# Substitutions in a Minibinder Against a DUF86 Domain Protein

The target is a DUF86 domain-containing protein from Candidatus Woesearchaeota archaeon. Everything said here about structure or binding comes from computation; none of it has been measured in a laboratory.

Target sequence: MNRKNLRLIELFNRIEEHVSQAKELFSKDYKEDRIIFNALCMECFQAINSAIDLGEEILSIANIGIPITYRDIFNKLCDAGWISKEITKCISTLIYYRNVISHEYHKITFEELKDVVDKLDCLIDFLAV

Starting minibinder, the first running best: MSKEQKEFLEAIAELIKKLAKKIEENGDGDEDNEKLKRFLKNLIRDYNEALEKFKSGEIKKPNITLYKIVQIISDDL

Here is the predicted structure of the unmutated complex.
């Protein structure tokens, strides 16, 4: 099997796994347990990173262009007709939260984290149904 | 269902069949088989969900990104 296609499959699996794990952790006592809270943030971070990696891989395989920023990946996919403007905007917000988690992980509020988890469905919409 | 919806589901079903065959051909202990098995499980779930949502009218159009990627992988197999 082609190595690029194995990488596509791996990235699909990573996104599905991290989104699933984030939703499971979100159903637990993350507000009262710092270990669960940190794990939830990590799963959200990794789901978004895996989506960025997948977007880059699609741009390469489809020969669409070289992105300037993480957000530009999804703008290019949108312009090329792969995703809707609504999905693009949602993922752009997730990239913002990814940067917050990366640099200010103890500053993310419970309301913001709920918003992240709710928006993780945009990554599933990017991949599936 | 629309013709477009049926063609999308048929493309996923064809990839599911090709993946199952590839996993069997690779045999036990192949490191790549774990990745393929997980992807197959996800595709079966996606097929069932799309079918339900198309029948209910909750979703009218196939996911374009998934459709294109299914075709790319299917053509490799």
């Amino acid at each position: 099997m082609n190595r690029k296609n194995l990488r596509l499959i791996e990235l699909f699996n990573r996104i599905e796994e991290h989104v699933s794990q984030a939703k499971e952790l979100f159903s637990k006592d993350y507000k009262e347990d710092r270990i669960i809270f940190n794990a939830l943030c990590m799963e959200c971070f990794q789901a978004i990173n895996s989506a960025i990696d997948l977007g880059e891989e699609i741009l390469s395989i489809a020969n669409i262009g070289i992105p300037i920023t993480y957000r530009d990946i999804f703008n290019k996919l949108c312009d090329a007709g792969w995703i809707s403007k609504e999905i693009t905007k949602c993922i752009s917000t997730l990239i913002y939260y990814r940067n917050v988690i990366s640099h200010e992980y103890h500053k993310i509020t419970f309301e913001e984290l709920k918003d992240v988890v709710d928006k993780l469905d945009c990554l599933i919409d990017f991949l599936a149904v | 269902m629309s013709k477009e919806q049926k063609e999308f589901l048929e493309a996923i079903a064809e990839l599911i069949k090709k993946l199952a065959k590839k996993i069997e051909e690779n045999g036990d202990g192949d490191e790549d088989n774990e990745k393929l098995k997980r992807f197959l499980k996800n595709l079966i779930r996606d097929y069932n969900e799309a079918l339900e949502k198309f029948k209910s009218g909750e979703i009218k159009k196939p996911n374009i990104t998934l459709y294109k990627i299914v075709q790319i992988i299917s053509d490799d197999l």

## Asp32Met with Asp46Glu

Q: Both substitutions are in binder helix 2. Asp32 lies against target Leu6, and Asp46 sits near target Glu16, an acid beside an acid. What happens when Asp32 becomes a greasy Met and Asp46 a longer acid?

A: Predicted binding is about level, and the running best is kept. Met32 still rests on Leu6. Glu46 now reaches Ala128 but remains an acid near Glu16, so the unfavorable charge pairing probably persists.

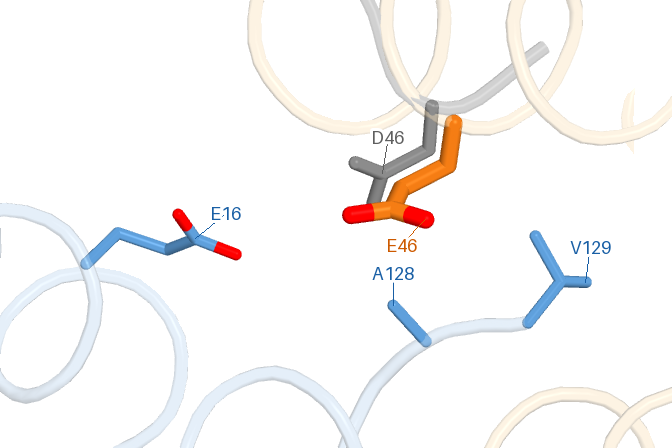
Asp46Glu near target Glu16, Ala128 and Val129, with the old side chain gray, the new one orange and the target's residues blue. These views use one predicted model apiece and draw its polar contacts as dashes; the text goes by what most predictions agree on, which may be fewer bonds.

## Phe39Tyr with Leu77Thr

Q: Phe39, in helix 2, nestles against target Ile9 and Phe12, while its backbone hydrogen-bonds to Asn13. Leu77, at the binder's C-terminal end, touches target Met1. Can both positions take a hydroxyl?

A: The mutant is much less likely to bind, by the model, and is dropped. Neither new residue is placed with confidence. Both substitutions add polarity where the old side chains met greasy ones, a plausible cause, though the pair cannot be separated.

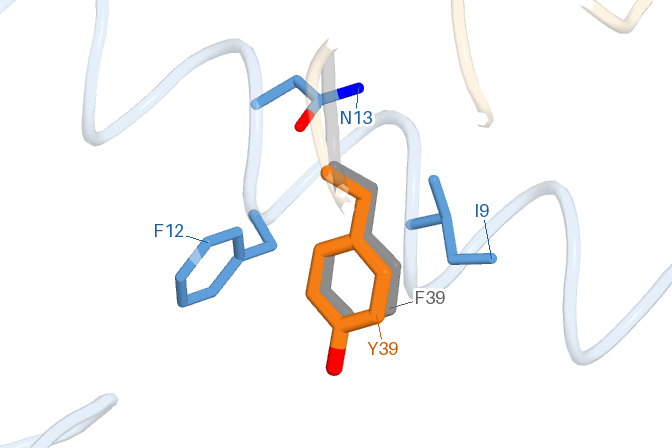
Phe39Tyr near target Ile9, Phe12 and Asn13.

## Asp32Gln with Ile73Val

Q: Asp32 contacts target Leu6 from helix 2, and Ile73 contacts target Ile9 from helix 3. Does it matter if the first loses its charge and the second a little bulk?

A: The mutant ranks far worse in the predictions, so the running best stays. Yet Gln32 still meets Leu6, Val73 still meets Ile9, and Asp76 even gains contact with Met1. These contacts do not explain so large a drop. Val's smaller size may leave Ile9 less well covered, but that is only a guess.

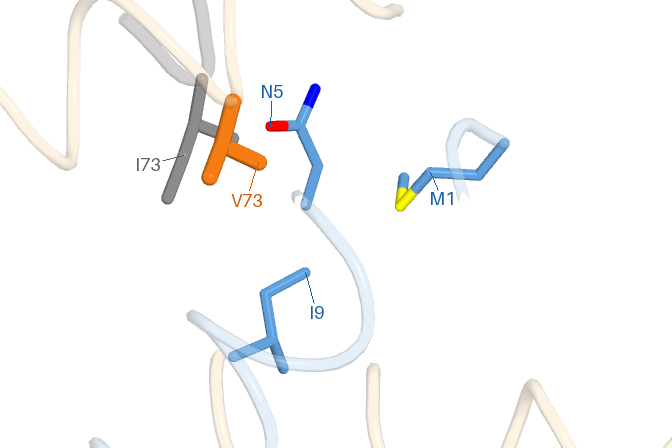
Ile73Val near target Met1, Asn5 and Ile9.

## Asp76Lys

Q: Asp76, near the end of helix 3, hydrogen-bonds to the backbone of target Asn2 and to Asn5, and lies against both. What if this single substitution turns the acid into a base?

A: It is predicted to diminish binding greatly, and is not kept. Lys76 only rests on Asn5; both hydrogen bonds are gone. New contacts appear elsewhere: Lys22 with Met1, Ile73 with Leu8, and a Lys35 salt bridge with Glu10. They evidently do not compensate in the model, probably because the acid's polar pairing is lost.

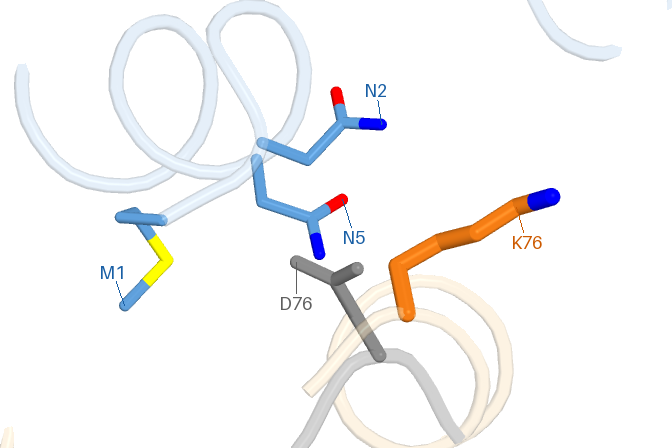
Asp76Lys near target Met1, Asn2 and Asn5.

## Lys22Ala with Leu36Asp

Q: Lys22, in helix 1, only grazes target Met1, whereas Leu36, in helix 2, sits squarely on it. How does the design take a shorter residue at 22 and an acid at 36?

A: It is expected to be a far weaker binder, and the running best is unchanged. The model finds no reliable placement for either new residue. A charge at 36, facing a greasy Met, is the likelier problem, though the two were not tried apart.

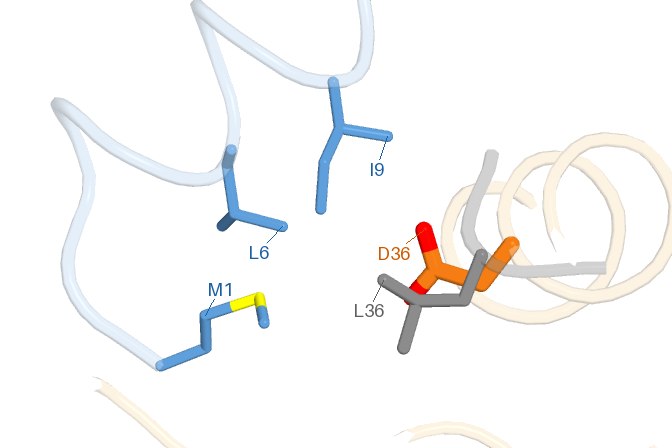
Leu36Asp laid onto the earlier design's pose, near target Met1, Leu6 and Ile9.

## Asn42Leu with Leu66Asn

Q: Asn42, in helix 2, hydrogen-bonds to target Asn13 and lies along Glu16. Leu66, in helix 3, covers target Phe12, Leu127 and Ala128. What if the polar residue turns greasy and the greasy one polar?

A: The mutant ranks worse by prediction and is set aside. Leu42 touches Asn13 and Glu16 without the hydrogen bond. Asn66 gains one to the backbone of Leu127 but gives up Phe12. Each substitution may put the less suitable polarity at its site; their shares are unknown.

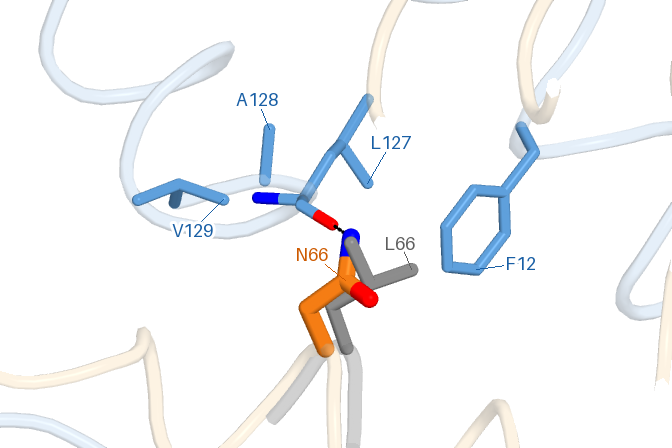
Leu66Asn near target Phe12, Leu127, Ala128 and Val129.

## Phe39Asp with Ile64Thr

Q: Phe39 is again the residue against target Ile9 and Phe12, with its backbone bonded to Asn13. Ile64, at the start of helix 3, lightly brushes Gly81 and Trp82. Can they become an acid and a small polar residue?

A: The mutant is much less likely to bind, by the model, so nothing carries forward. Neither replacement has a dependable position. An acid suits a greasy site poorly, which makes Asp39 the natural suspect, but not a proven one.

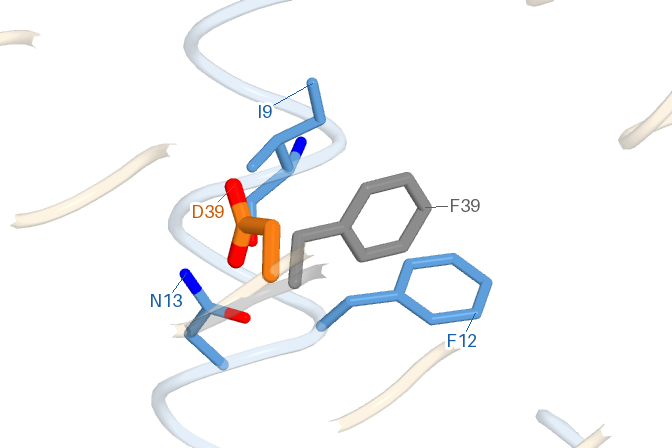
Phe39Asp laid onto the earlier design's pose, near target Ile9, Phe12 and Asn13.

## Asn42Tyr with Leu66Ala

Q: Asn42 offers its hydrogen bond to target Asn13, and Leu66 its cover over Phe12, Leu127 and Ala128. What follows from a large aromatic at 42 and a very small residue at 66?

A: Predicted binding is worse, and the running best holds. Tyr42 meets Phe12 and Glu16 but not Asn13. Ala66 reaches only Ala128, as expected from its size. Asp46 also moves away from Glu16, relief that does not rescue the mutant.

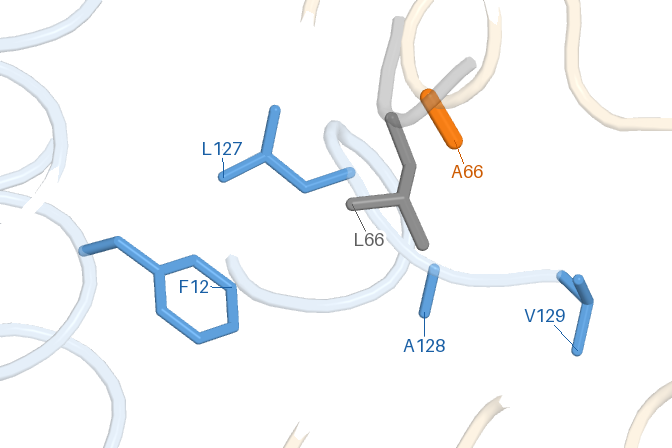
Leu66Ala near target Phe12, Leu127, Ala128 and Val129.

## Thr65Ser with Asp76Phe

Q: Thr65, in helix 3, hydrogen-bonds to the backbone of target Trp82 and touches Trp82 and Phe126. Asp76 bonds to Asn2's backbone and to Asn5. Does a trimmed 65 work with an aromatic 76?

A: This is expected to be a much weaker binder, and it is rejected. Ser65 keeps its hydrogen bond and Phe126 but loses contact with Trp82's side. Phe76 touches Asn5 without any hydrogen bond, and Asn42 loses its bond to Asn13. A greasy ring probably cannot stand in for the acid beside two Asn residues.

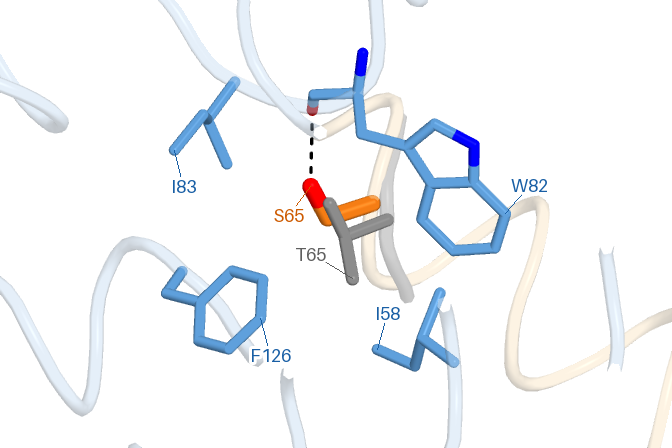
Thr65Ser near target Ile58, Trp82, Ile83 and Phe126.

## Asn63Asp

Q: Asn63, in the loop before helix 3, hydrogen-bonds to the backbone of target Asp125 and Ala128, and touches Ala128 and Val129. Is an acid of nearly the same size an adequate stand-in?

A: Not by the model: binding is predicted to fall sharply, and Asn63 stays. Asp63 still touches Ala128 and Val129, but both hydrogen bonds vanish. The likely reason is charge, since a new acid here lies near the target's own Asp125.

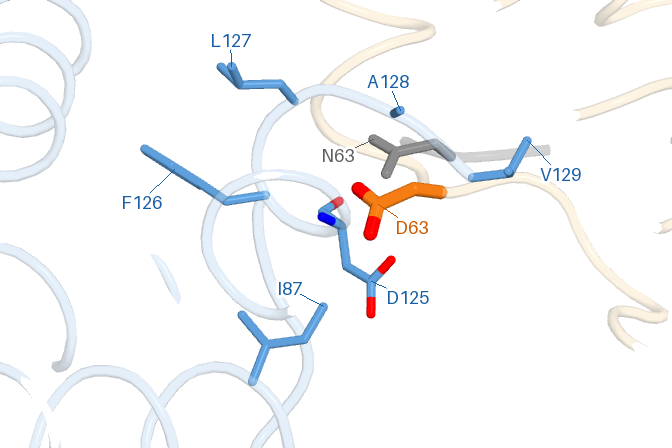
Asn63Asp near target Ile87, Asp125, Phe126, Leu127, Ala128 and Val129.

## Leu36Phe

Q: Leu36 rests on target Met1. Would a bigger, still greasy side chain at this helix 2 position do better?

A: The mutant ranks far worse in the predictions, and Leu36 remains. Phe36 leaves Met1 for Leu6 and Ile9. Lys35 gains a salt bridge with Glu10, while Asp76 swaps its bond to Asn2's backbone for one to the side chain. Greasiness is preserved, so the ring's size is the probable trouble.

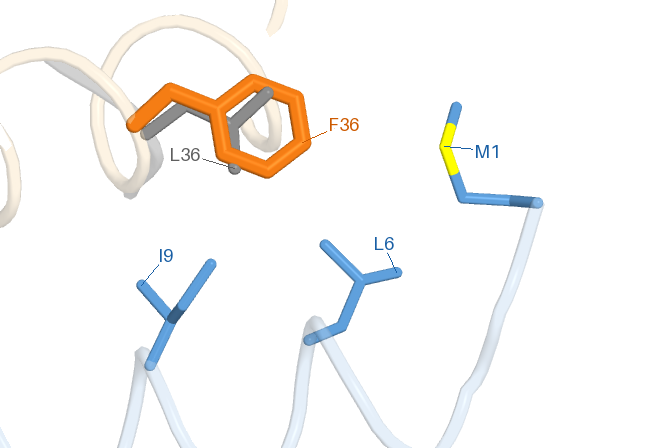
Leu36Phe near target Met1, Leu6 and Ile9.

## Leu77Ser

Q: Leu77 touches target Met1 from the binder's last position. What does a small polar residue do there on its own?

A: It is predicted to diminish binding, and the running best is retained. Ser77 has no lasting contact with the target. Leu36 also leaves Met1, Asn42 loses its bond to Asn13, and Leu66 leaves Leu127. A short, polar side chain probably cannot replace Leu's greasy contact.

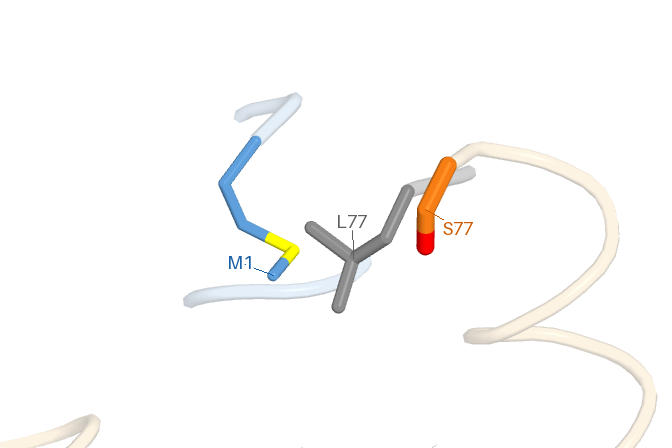
Leu77Ser near target Met1.

## Ile69Val with Asp76Phe

Q: Ile69, in helix 3, sits against target Phe12 and Ile58; Asp76 holds Asn2 and Asn5. What if the first is trimmed and the second made aromatic?

A: The model makes this mutant much less likely to bind, and it goes no further. It cannot place either new residue with assurance. Losing the acid at 76 is a likely contributor, as Lys there also fares badly alone; Val69's part is unresolved.

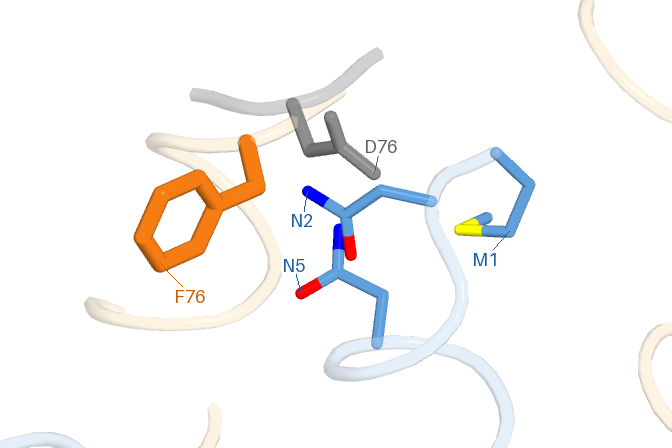
Asp76Phe near target Met1, Asn2 and Asn5.

## Ile72Leu

Q: Ile72, in helix 3, has only a marginal touch on target Asn5 and Ile61. Does changing the shape of its greasy side chain matter?

A: Hardly: the predicted ranking is about the same, and Ile72 is kept. Leu72 has the same marginal contacts, while Ile73 gains Asn5. A similar side chain at the interface's edge plausibly changes little.

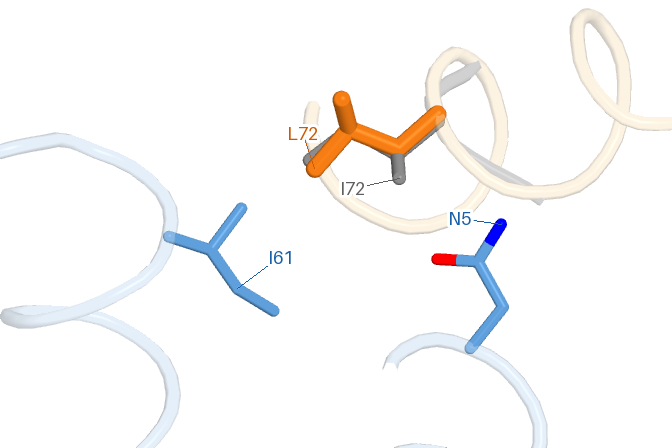
Ile72Leu near target Asn5 and Ile61.

## Arg38Thr with Leu66Gln

Q: Arg38, in helix 2, touches target Asn13 and forms a salt bridge with Glu17. Leu66 covers Phe12, Leu127 and Ala128. What comes of a short residue at 38 and a polar one at 66?

A: The mutant ranks better by prediction and becomes the running best. Thr38 still touches Asn13, without the salt bridge; Gln66 keeps only Ala128. Asn42's bond to Asn13 is lost, while Ile69 gains Leu8 and Ile73 gains Asn5. The contacts do not clearly explain the gain, nor which substitution brings it.

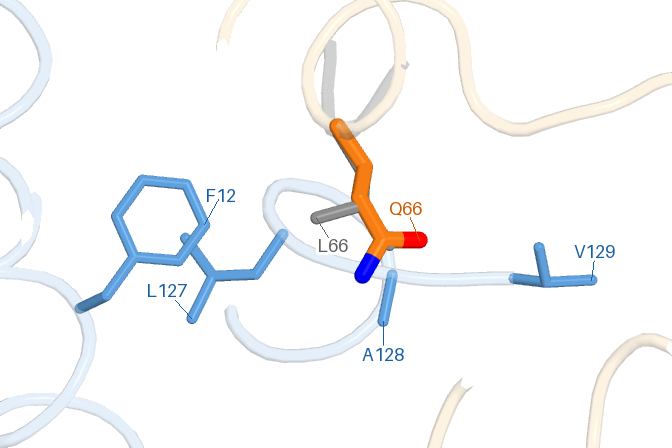
Leu66Gln near target Phe12, Leu127, Ala128 and Val129.

## Ile72Val

Q: With Thr38 and Gln66 in place, Ile72 still only skims target Asn5 and Ile61. Can it be smaller?

A: The model sees no real difference, so the running best keeps Ile72. Val72 rests on Ile61, and Asp76 gains a hydrogen bond to Asn2. As with Leu, a modest change among greasy side chains seems tolerated here.

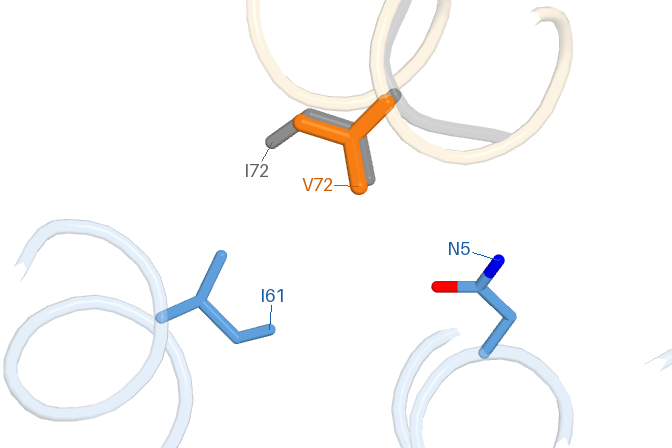
Ile72Val near target Asn5 and Ile61.

## Lys68Phe

Q: Lys68, in helix 3, lies against target Trp82. What does an aromatic ring do in its place?

A: It is predicted to boost binding, and Phe68 joins the running best. The ring meets Ile58, Ile61, Ala62 and Trp82. Asn42 regains its bond to Asn13, and Lys53 gains one to Val129's backbone, though Thr65 lets go of Trp82. A greasy aromatic probably suits this greasy patch better than a charged Lys.

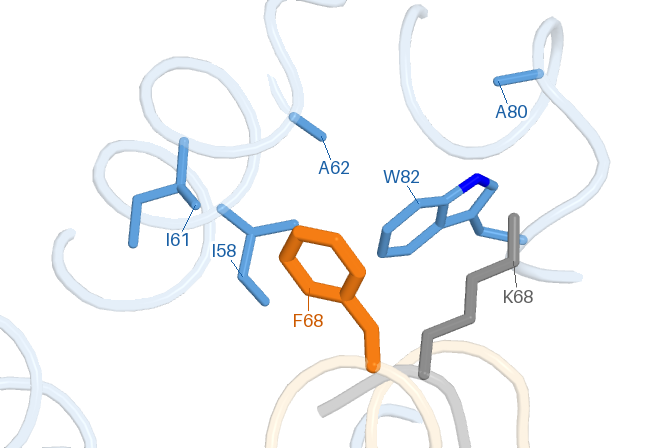
Lys68Phe near target Ile58, Ile61, Ala62, Ala80 and Trp82.

## Ile64Met

Q: In the new running best, Ile64 rests on target Trp82. Is a longer, more flexible greasy side chain as good?

A: It is expected to be a weaker binder, and Ile64 stays. Met64 still meets Trp82, so the local contact does not explain the loss. Farther off, Phe8 and Phe54 leave Val129, and Lys53 loses its bond to that residue's backbone.

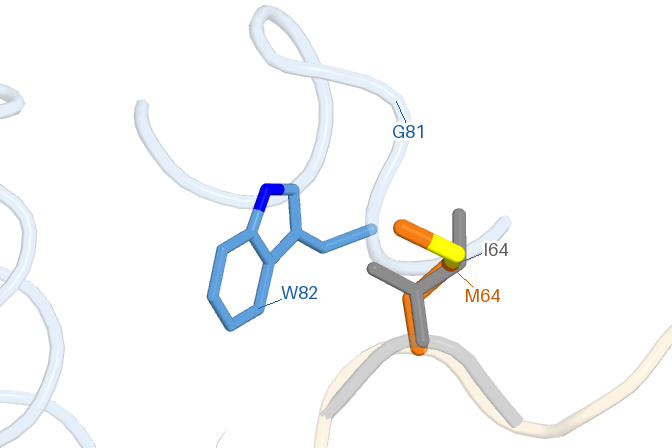
Ile64Met near target Gly81 and Trp82.

## Asn42Arg with Glu49Val

Q: Asn42 bonds to target Asn13 and lies along Glu16; Glu49, also in helix 2, has no steady contact. What if 42 gains a positive charge and 49 turns greasy?

A: Predicted binding is worse, and neither substitution is adopted. Arg42 forms a salt bridge with Glu16 and touches Phe12, but the bond to Asn13 disappears, as does the one from Phe39's backbone. Val49 barely meets Val129. The new charge pairing apparently does not repay those losses.

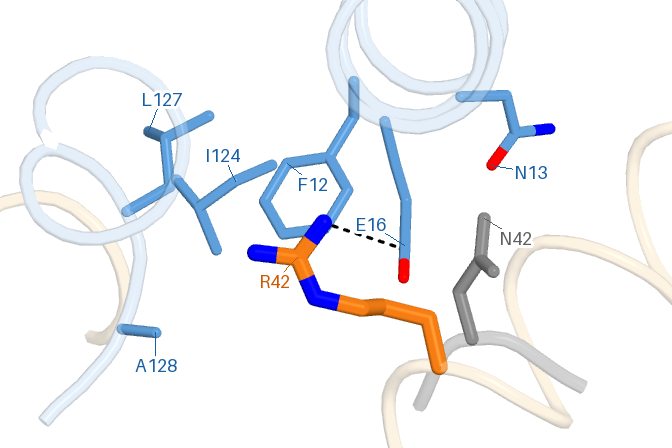
Asn42Arg near target Phe12, Asn13, Glu16, Ile124, Leu127 and Ala128.

## The overall best

The overall best is the starting minibinder with Arg38Thr, Leu66Gln and Lys68Phe, and it is predicted to bind far better than the start.

Final minibinder: MSKEQKEFLEAIAELIKKLAKKIEENGDGDEDNEKLKTFLKNLIRDYNEALEKFKSGEIKKPNITQYFIVQIISDDL

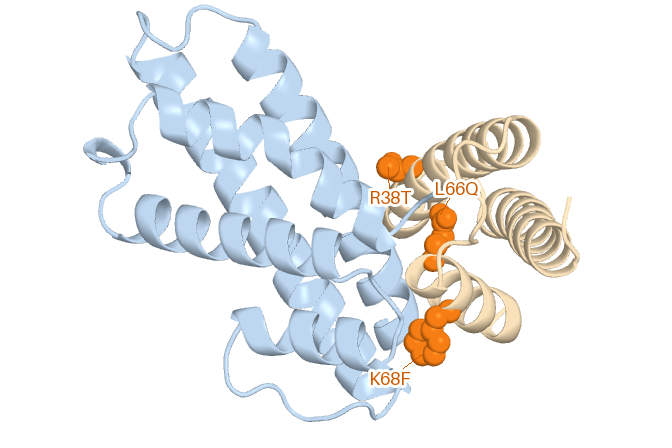
The whole final complex, with the target pale blue, the binder pale orange and the side chains that differ from the start as orange spheres.

## What this target wants from a binder

The predictions favor a greasy core with polar residues at chosen points. Leu36 and Leu77 serve target Met1: at 36 both an acid and a larger ring fare badly, and at 77 Ser alone is worse. Phe39 covers Ile9 and Phe12, and both mutants that add polarity there fail, though each carries a second substitution. Position 68 favors an aromatic for the patch formed by Ile58, Ile61, Ala62 and Trp82. Ile64 is preferred to Met beside Trp82.

Two polar positions look exacting. Asp76 should stay an acid facing Asn2 and Asn5, since Lys alone is much worse and both mutants with Phe are too. Asn63 should stay an uncharged amide by the target's C-terminal stretch, since Asp alone is much worse.

Other lessons are softer. Asn42 looks preferable to Leu, Tyr or Arg, but each came with a partner, and its bond to Asn13 is absent from one improved mutant. Gln66 and Thr38 arrived together, so their credit is shared. Position 72 accepts Ile, Leu or Val. The main things to avoid are charge in the greasy core, a lost acid at 76 and a new acid at 63.